Researcher: The target is an NTPase from Chloroflexota, with the sequence: MNIIVTGRVGVGKTTLCEKVVELARSRGYSCGGILTPKAPDEGIIIVDVQTGERKPLASINEIYQGPRTDRYFFNPEAIEFGNKAIDGAVSSDILLVDEVGHLELRGEGFAKALEIVRAGKVKNSILVIRRKLLPAFLARLGSEVTTVETTINNRDRLPQKIGKLLRLSEIN

The starting minibinder is: MIKWDKYLEEIIKDVDYGDGAFELQLGEKDGKNYIRLYNEKTKKEKLYEFDSDKEEFILIEEK

Structure prediction before any mutation:
């Protein structure tokens, strides 16, 4: 099952993904991939879902020499770290990739995750994609993808809904 | 090849869900491509199917 989690910036999509990981693990499912919580300095942190290891991923300041978007300068070592985490997550029950954006549309950053998902190499996937970019990513992924929008009104119920979409056991 | 991004932009852009959320599914059934759009607030569902003669997604069901 391939799921896209979308929504506006700041709605809590990363927190939602953390709750989905917690739910899946409580039911005996393995999770891997990356999460990208915001840093206190308006930067971005990357977290390996399997290990909990963290690295600074991006800054609004020009302190990294990796790829760039309009807002962020990316740490190339953190991109490599994240792609290694994604590769290691192919054998997991659930691959999470939070978040794919402008870098990935141009074949950079975590773009390999799109190919892994499109090729059906993982049992289940969750990709986090901003609402504005959703049409472009759906065009790249093709069919057999279910998109759910995260809002302030529904985000507390979405972990259970996603668990049902992934057909995680509800008997414990 | 269907230009999904063009049609999806039109469908998503024109939909007003108010405070609700949407669920969107792209798929193929019986050799035809479809778009399913679900409004979480109203509990209503729209199904669009690609008409190859018109080169358009056509609303075929609303419930």

Modeller: All structures and effects on binding described here are computed predictions, not laboratory measurements.

Researcher: What happens on swapping aspartate 5 to leucine, in the binder's first helix?

Modeller: The swap is predicted to be neutral, so the baseline stays. Leucine rests against target Ala139 just as aspartate does, while binder Trp4 loses its contact with that alanine.

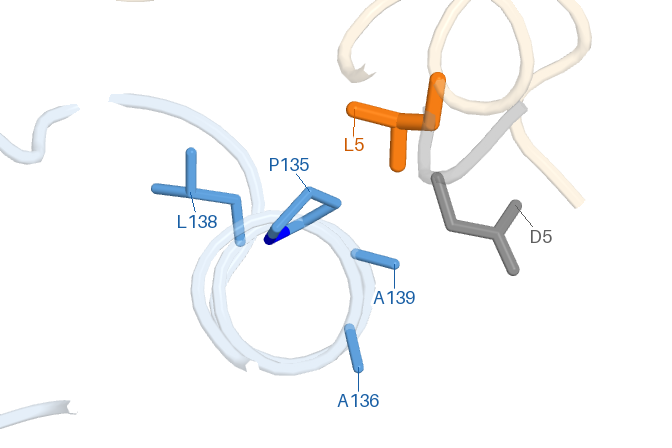
Aspartate 5 to leucine, with the old side chain gray, the new one orange, and target Pro135, Ala136, Leu138 and Ala139 blue. These views use one predicted model apiece and draw its polar contacts as dashes; the description keeps to bonds found in a majority of the models.

Researcher: And aspartate 14 to methionine, further along that helix?

Modeller: This one is predicted to be beneficial and becomes the baseline. Neither side chain touches the target steadily, so the effect may be indirect. Binder Trp4 shifts from target Ala139 to Gly142, binder Phe22 and Glu23 gain packing against target Thr147 and Val148 respectively, and binder Glu9 leaves target Pro135.

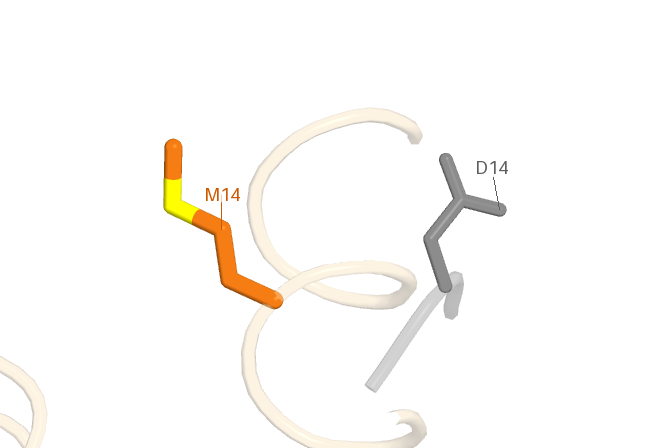
Aspartate 14 to methionine, with the old binder overlaid on the new pose and no target residue near enough to draw.

Researcher: What about leucine 8 to isoleucine, in the same helix?

Modeller: It is predicted to be strongly beneficial, and is carried forward. Leucine touches target Pro135 and Ala139; isoleucine keeps those and adds Leu138. Binder Asp5 also meets target Ala139, while binder Leu26 gives up target Leu138. Branching closer to the backbone may fit this nonpolar patch on the target helix better.

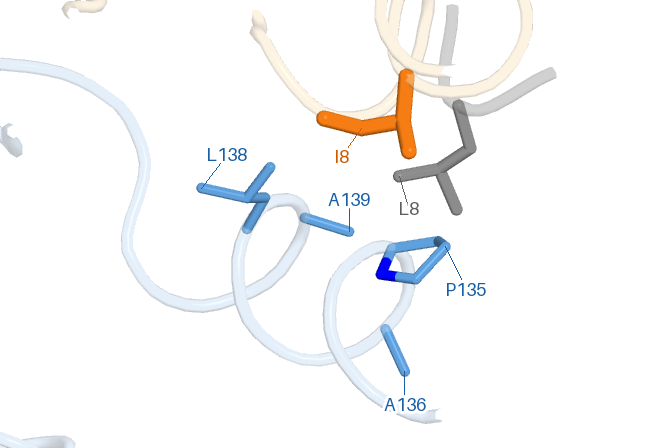
Leucine 8 to isoleucine, beside target Pro135, Ala136, Leu138 and Ala139.

Researcher: How does tryptophan 4 to leucine fare, near the start of the helix?

Modeller: The mutant is predicted to be deleterious. Tryptophan covers target Gly142 and Ser143, whereas leucine reaches only Ser143, suggesting that this loop suits a broad ring. Binder Tyr17 and Ala21 pick up target Arg131 and Glu149 respectively, but binder Asp16 loses its salt bridge to that arginine.

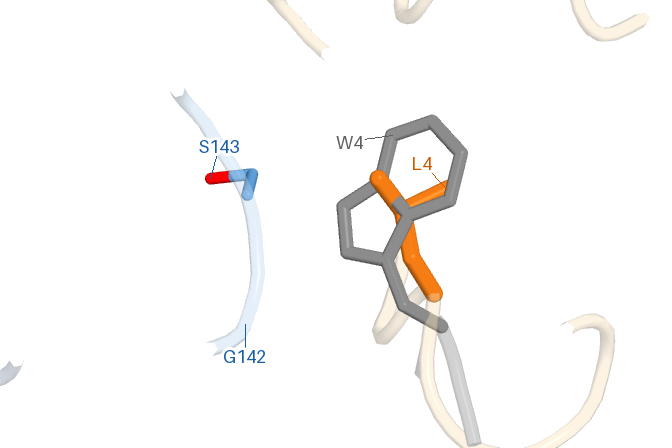
Tryptophan 4 to leucine, with target Gly142 and Ser143.

Researcher: In the binder's first strand, what does phenylalanine 22 to lysine do?

Modeller: That is predicted to be strongly deleterious. Phenylalanine nestles among target Thr6, Arg131, Leu134, Thr147 and Glu149, and its backbone hydrogen-bonds to Glu149. With lysine, the binder cannot be placed reliably. A flexible, charged chain is probably a poor substitute for the ring's shape and nonpolar surface.

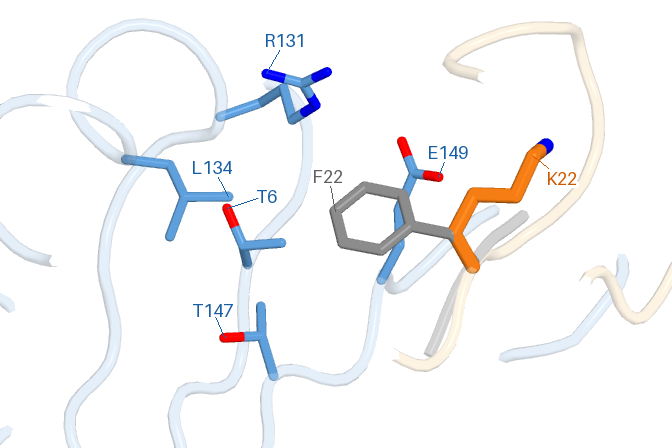
Phenylalanine 22 to lysine, overlaid on the earlier pose, among target Thr6, Arg131, Leu134, Thr147 and Glu149.

Researcher: And glutamate 28 to asparagine, along the same strand?

Modeller: The predicted effect is neutral, leaving the baseline unchanged. Glutamate's backbone hydrogen-bonds to target Glu144, which asparagine only grazes, and the salt bridge from binder Asp16 to target Arg131 disappears. Removing a negative charge near Glu144 might offset these losses.

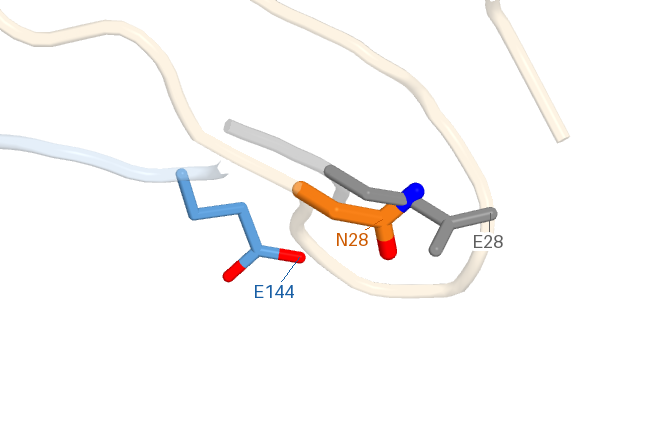
Glutamate 28 to asparagine, next to target Glu144.

Researcher: Back in the helix, what comes of isoleucine 8 to asparagine?

Modeller: It is predicted to be strongly deleterious. Isoleucine's packing against target Pro135, Leu138 and Ala139 gives way to an uncertain binding arrangement. Asparagine is polar, and this patch likely offers little to replace the hydrogen bonds its amide makes with water.

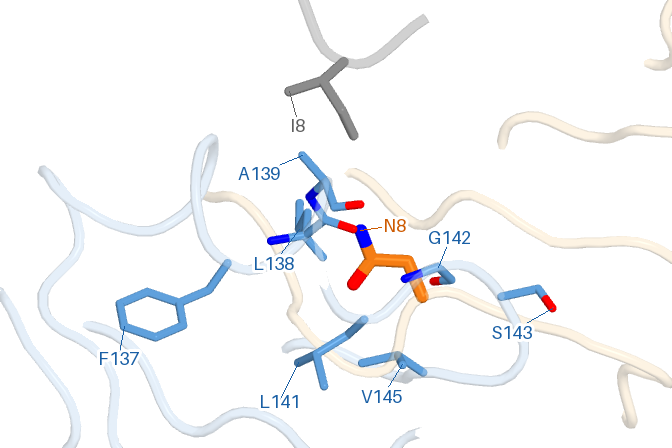
Isoleucine 8 to asparagine, overlaid on the earlier pose, with target residues including Leu138, Ala139 and Gly142.

Researcher: What about leucine 26 to tyrosine, in the first strand?

Modeller: This swap is predicted to be deleterious. Leucine's backbone pairs with those of target Glu144 and Val145. Tyrosine touches target Leu138 and Ser143 and hydrogen-bonds to the backbone of Gly142, but keeps the pairing only with Glu144. Accommodating the larger ring may pull the strands out of alignment.

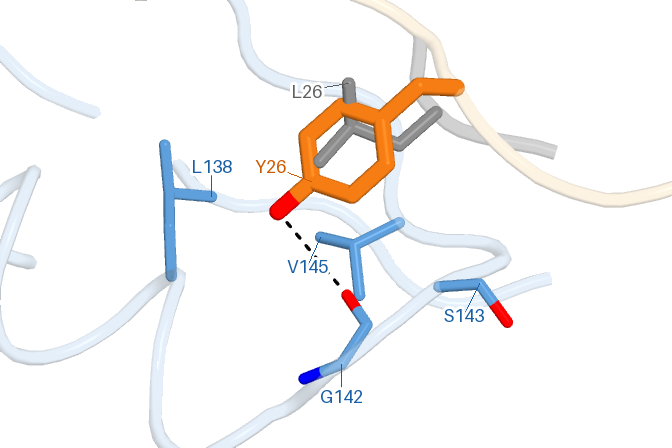
Leucine 26 to tyrosine, with target Leu138, Gly142, Ser143 and Val145.

Researcher: How about phenylalanine 22 to isoleucine, in that strand?

Modeller: The mutant is predicted to be strongly deleterious. No dependable pose replaces the one with the ring seated by target Arg131, Leu134 and Thr147. Taken with the lysine mutant, this suggests that being hydrophobic is not enough, and that the ring's size or flatness matters.

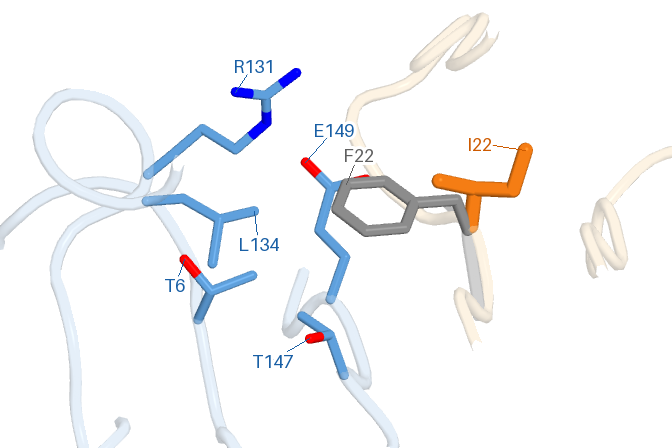
Phenylalanine 22 to isoleucine, overlaid on the earlier pose, with target Thr6, Arg131, Leu134, Thr147 and Glu149.

Researcher: What follows from aspartate 16 to arginine, in the loop after the helix?

Modeller: A strongly deleterious effect is predicted. Aspartate forms a salt bridge with target Arg131, which the new arginine hardly contacts. That bridge also vanishes in the neutral mutant at position 28, so repulsion between positive charges is a likelier cause than its loss alone.

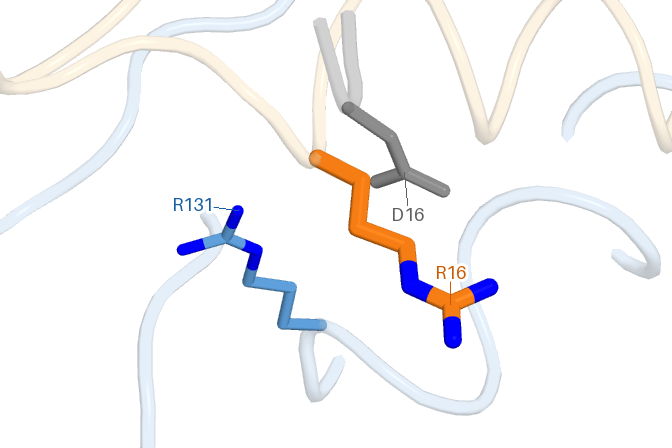
Aspartate 16 to arginine, near target Arg131.

Researcher: And isoleucine 12 to tryptophan, in the helix?

Modeller: That is predicted to be deleterious. Isoleucine lies against target Pro135, and tryptophan extends to Arg131 and Leu134 as well. The added contacts do not explain the result, though the bulky ring may crowd a surface that binder Phe22 already uses.

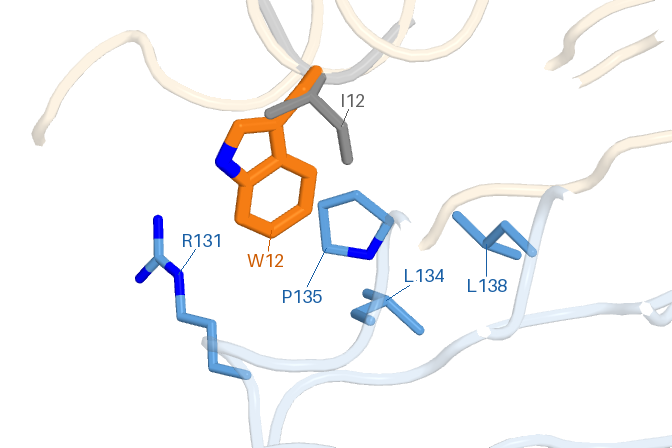
Isoleucine 12 to tryptophan, beside target Arg131, Leu134, Pro135 and Leu138.

Researcher: What does glutamate 23 to leucine do in the first strand?

Modeller: It is predicted to be deleterious. A salt bridge with target Lys161 is traded for packing against Thr146, Val148 and Leu165. Binder Glu40 takes up the bridge, and binder Gln25 hydrogen-bonds to target Thr146. Even so, a negative charge at position 23 seems worth more than the extra nonpolar contact.

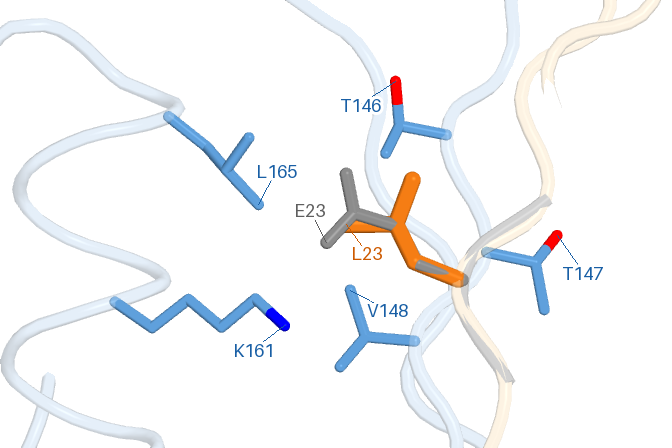
Glutamate 23 to leucine, with target Thr146, Thr147, Val148, Lys161 and Leu165.

Researcher: How does tryptophan 4 to histidine turn out, in the helix?

Modeller: This mutant is predicted to be strongly deleterious. Where tryptophan lies across target Gly142 and Ser143, histidine makes no lasting contact. Binder Leu26 gains target Leu138, but binder Glu28 loses its bond to target Glu144, and binder Glu40 its packing against target Asn154. Like leucine, histidine may be too small to span the loop, and it is more polar too.

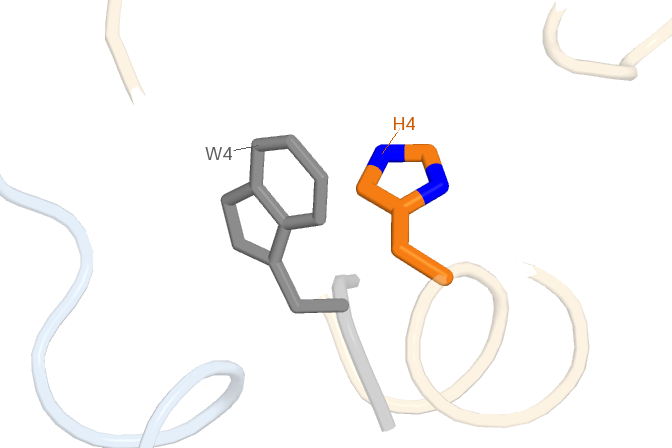
Tryptophan 4 to histidine, with the old binder overlaid on the new pose and no target residue near enough to draw.

Researcher: And leucine 26 to asparagine, in the strand?

Modeller: The swap is predicted to be deleterious. Asparagine keeps the backbone pairing with target Glu144 and Val145 and adds a hydrogen bond to the backbone of Gly142. Binder Ile12 gains target Leu134, but binder Ile8 and Phe22 lose target Ala139 and Thr147 respectively. A polar group here may unsettle the surrounding packing.

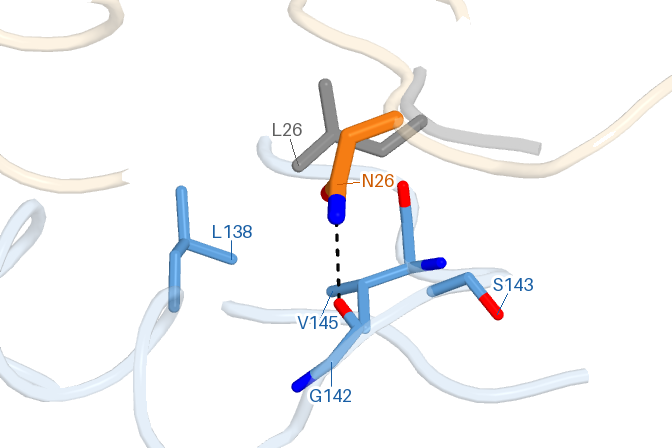
Leucine 26 to asparagine, with target Leu138, Gly142, Ser143 and Val145.

Researcher: What about alanine 21 to arginine, in the loop just before the strand?

Modeller: It is predicted to be strongly deleterious. Alanine only brushes target Glu149, Thr151 and Asn154, yet with arginine the binder's placement becomes unreliable. There may be too little room for a long, charged side chain, even with a glutamate nearby.

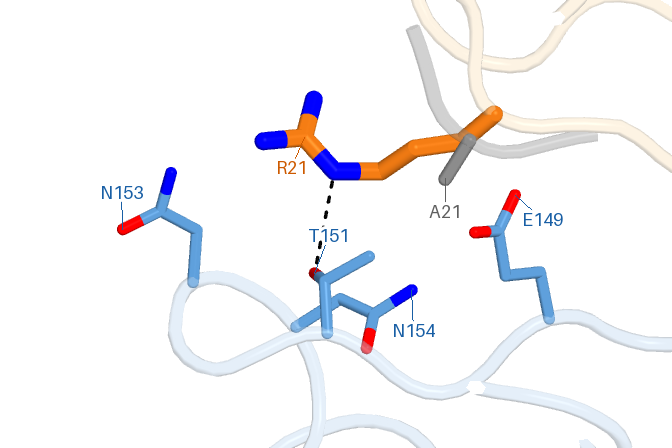
Alanine 21 to arginine, with target Glu149, Thr151, Asn153 and Asn154.

Researcher: And its loop neighbor, glycine 20 to serine?

Modeller: This swap is predicted to be beneficial, and joins Met14 and Ile8 in the baseline. Serine, like glycine, only skims target Glu149. Binder Ile12 gains target Leu134, while binder Asp16 loses its bridge to target Arg131. The contacts give no clear explanation; serine may make the loop less flexible.

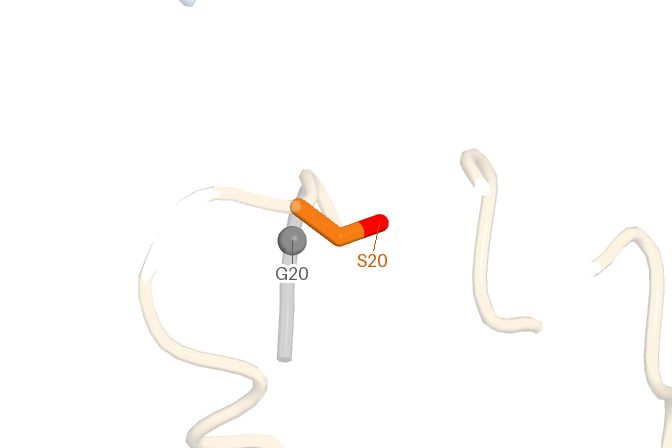
Glycine 20 to serine, with no target residue near enough to draw.

Researcher: What happens with leucine 26 to lysine, in the strand?

Modeller: The predicted effect is strongly deleterious. In this baseline, leucine touches target Leu138 and pairs with Glu144 and Val145. Lysine adds hydrogen bonds to the backbones of target Leu138 and Gly142 but loses the Glu144 pairing. The binder helix also seems displaced: its Trp4 moves from target Gly142 and Ser143 to Ala139, and its Asp5 and Glu9 replace Ile12 against target Pro135. Burying a charge here probably disturbs both helix and strand.

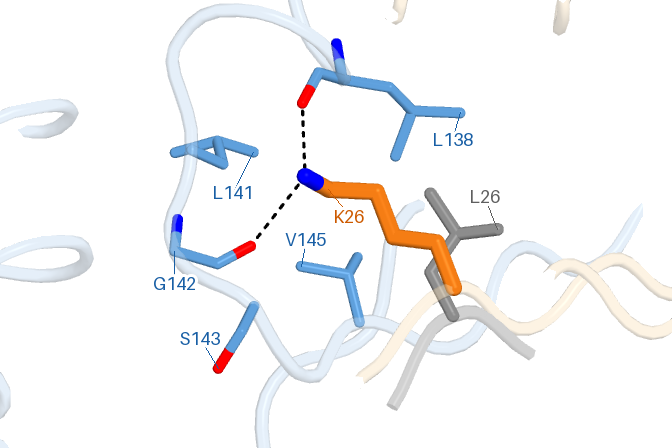
Leucine 26 to lysine, among target Leu138, Leu141, Gly142, Ser143 and Val145.

Researcher: How does alanine 21 to glycine fare, in the loop?

Modeller: It is predicted to be deleterious. Both residues make only glancing contact with target Glu149, Thr151 and Asn154. Binder Asp19 gains a backbone hydrogen bond to target Thr151, and binder Glu23 slides from target Val148 to Thr146. However, binder Phe22 loses a backbone bond to target Glu149, and binder Leu26 its pairing with target Val145. A looser loop may fray the strand, so alanine seems to balance glycine's flexibility against arginine's bulk.

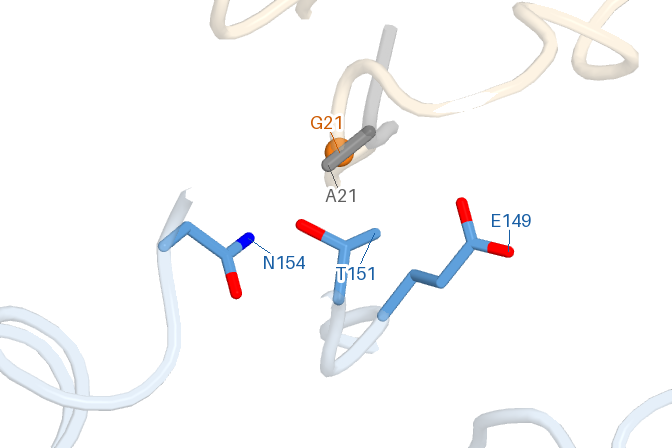
Alanine 21 to glycine, near target Glu149, Thr151 and Asn154.

Researcher: What about glutamate 40 to leucine, in another binder loop?

Modeller: That mutant is predicted to be strongly deleterious. Glutamate touches and hydrogen-bonds to target Asn154 and forms a salt bridge with Arg157. Leucine's side chain can make neither polar interaction, which may be why no trustworthy pose emerges.

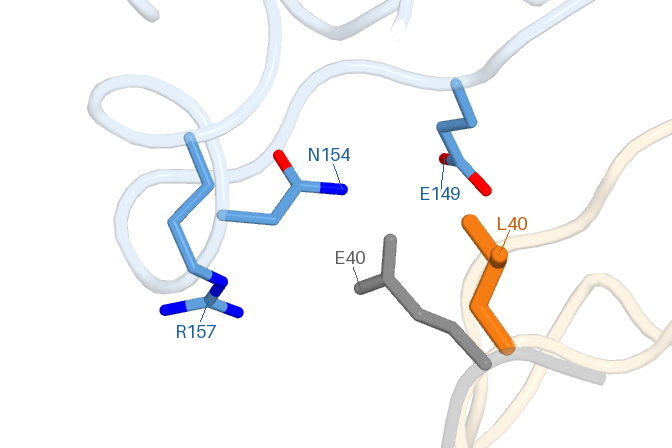
Glutamate 40 to leucine, overlaid on the earlier pose, with target Glu149, Asn154 and Arg157.

Researcher: Which design is best overall?

Modeller: The one combining aspartate 14 to methionine, leucine 8 to isoleucine and glycine 20 to serine. Together these are predicted to be strongly beneficial relative to the start, and the interface is modelled with confidence. Its sequence is: MIKWDKYIEEIIKMVDYGDSAFELQLGEKDGKNYIRLYNEKTKKEKLYEFDSDKEEFILIEEK

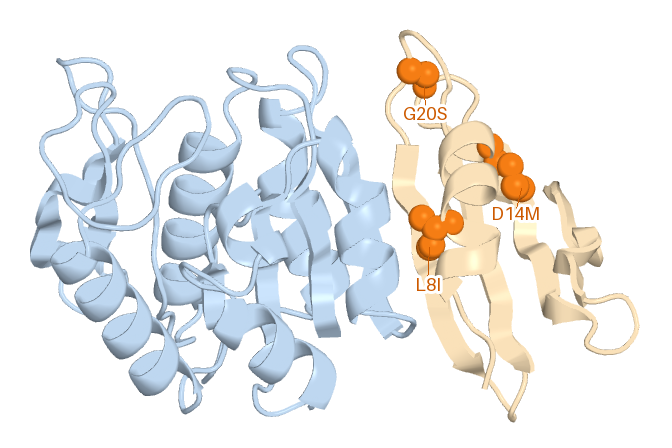
The whole final complex, with the target pale blue, the binder pale orange, and side chains that differ from the start as orange spheres.

Researcher: So what does this target want from a binder?

Modeller: The predictions favor a binder strand whose backbone, at positions 22, 24 and 26, pairs with the target strand from Glu144 to Glu149. Along it, they prefer phenylalanine's ring at 22 and nonpolar leucine at 26. On the binder helix, they favor broad tryptophan at 4 over target Gly142 and Ser143, and isoleucines at 8 and 12 against the patch formed by target Leu134, Pro135, Leu138 and Ala139.

Around that core, glutamates at binder positions 23 and 40 suit target Lys161 and Arg157. Alanine is preferred at binder position 21, while Met14 and Ser20 appear to help indirectly.

The predictions disfavor smaller side chains at 4, losing the ring at 22, polar groups at 8 or 26, extra bulk at 12, a positive charge at 16, arginine or glycine at 21, and nonpolar replacements for those glutamates. New contacts seem to count for little when they cost strand pairing, charge matching or existing packing.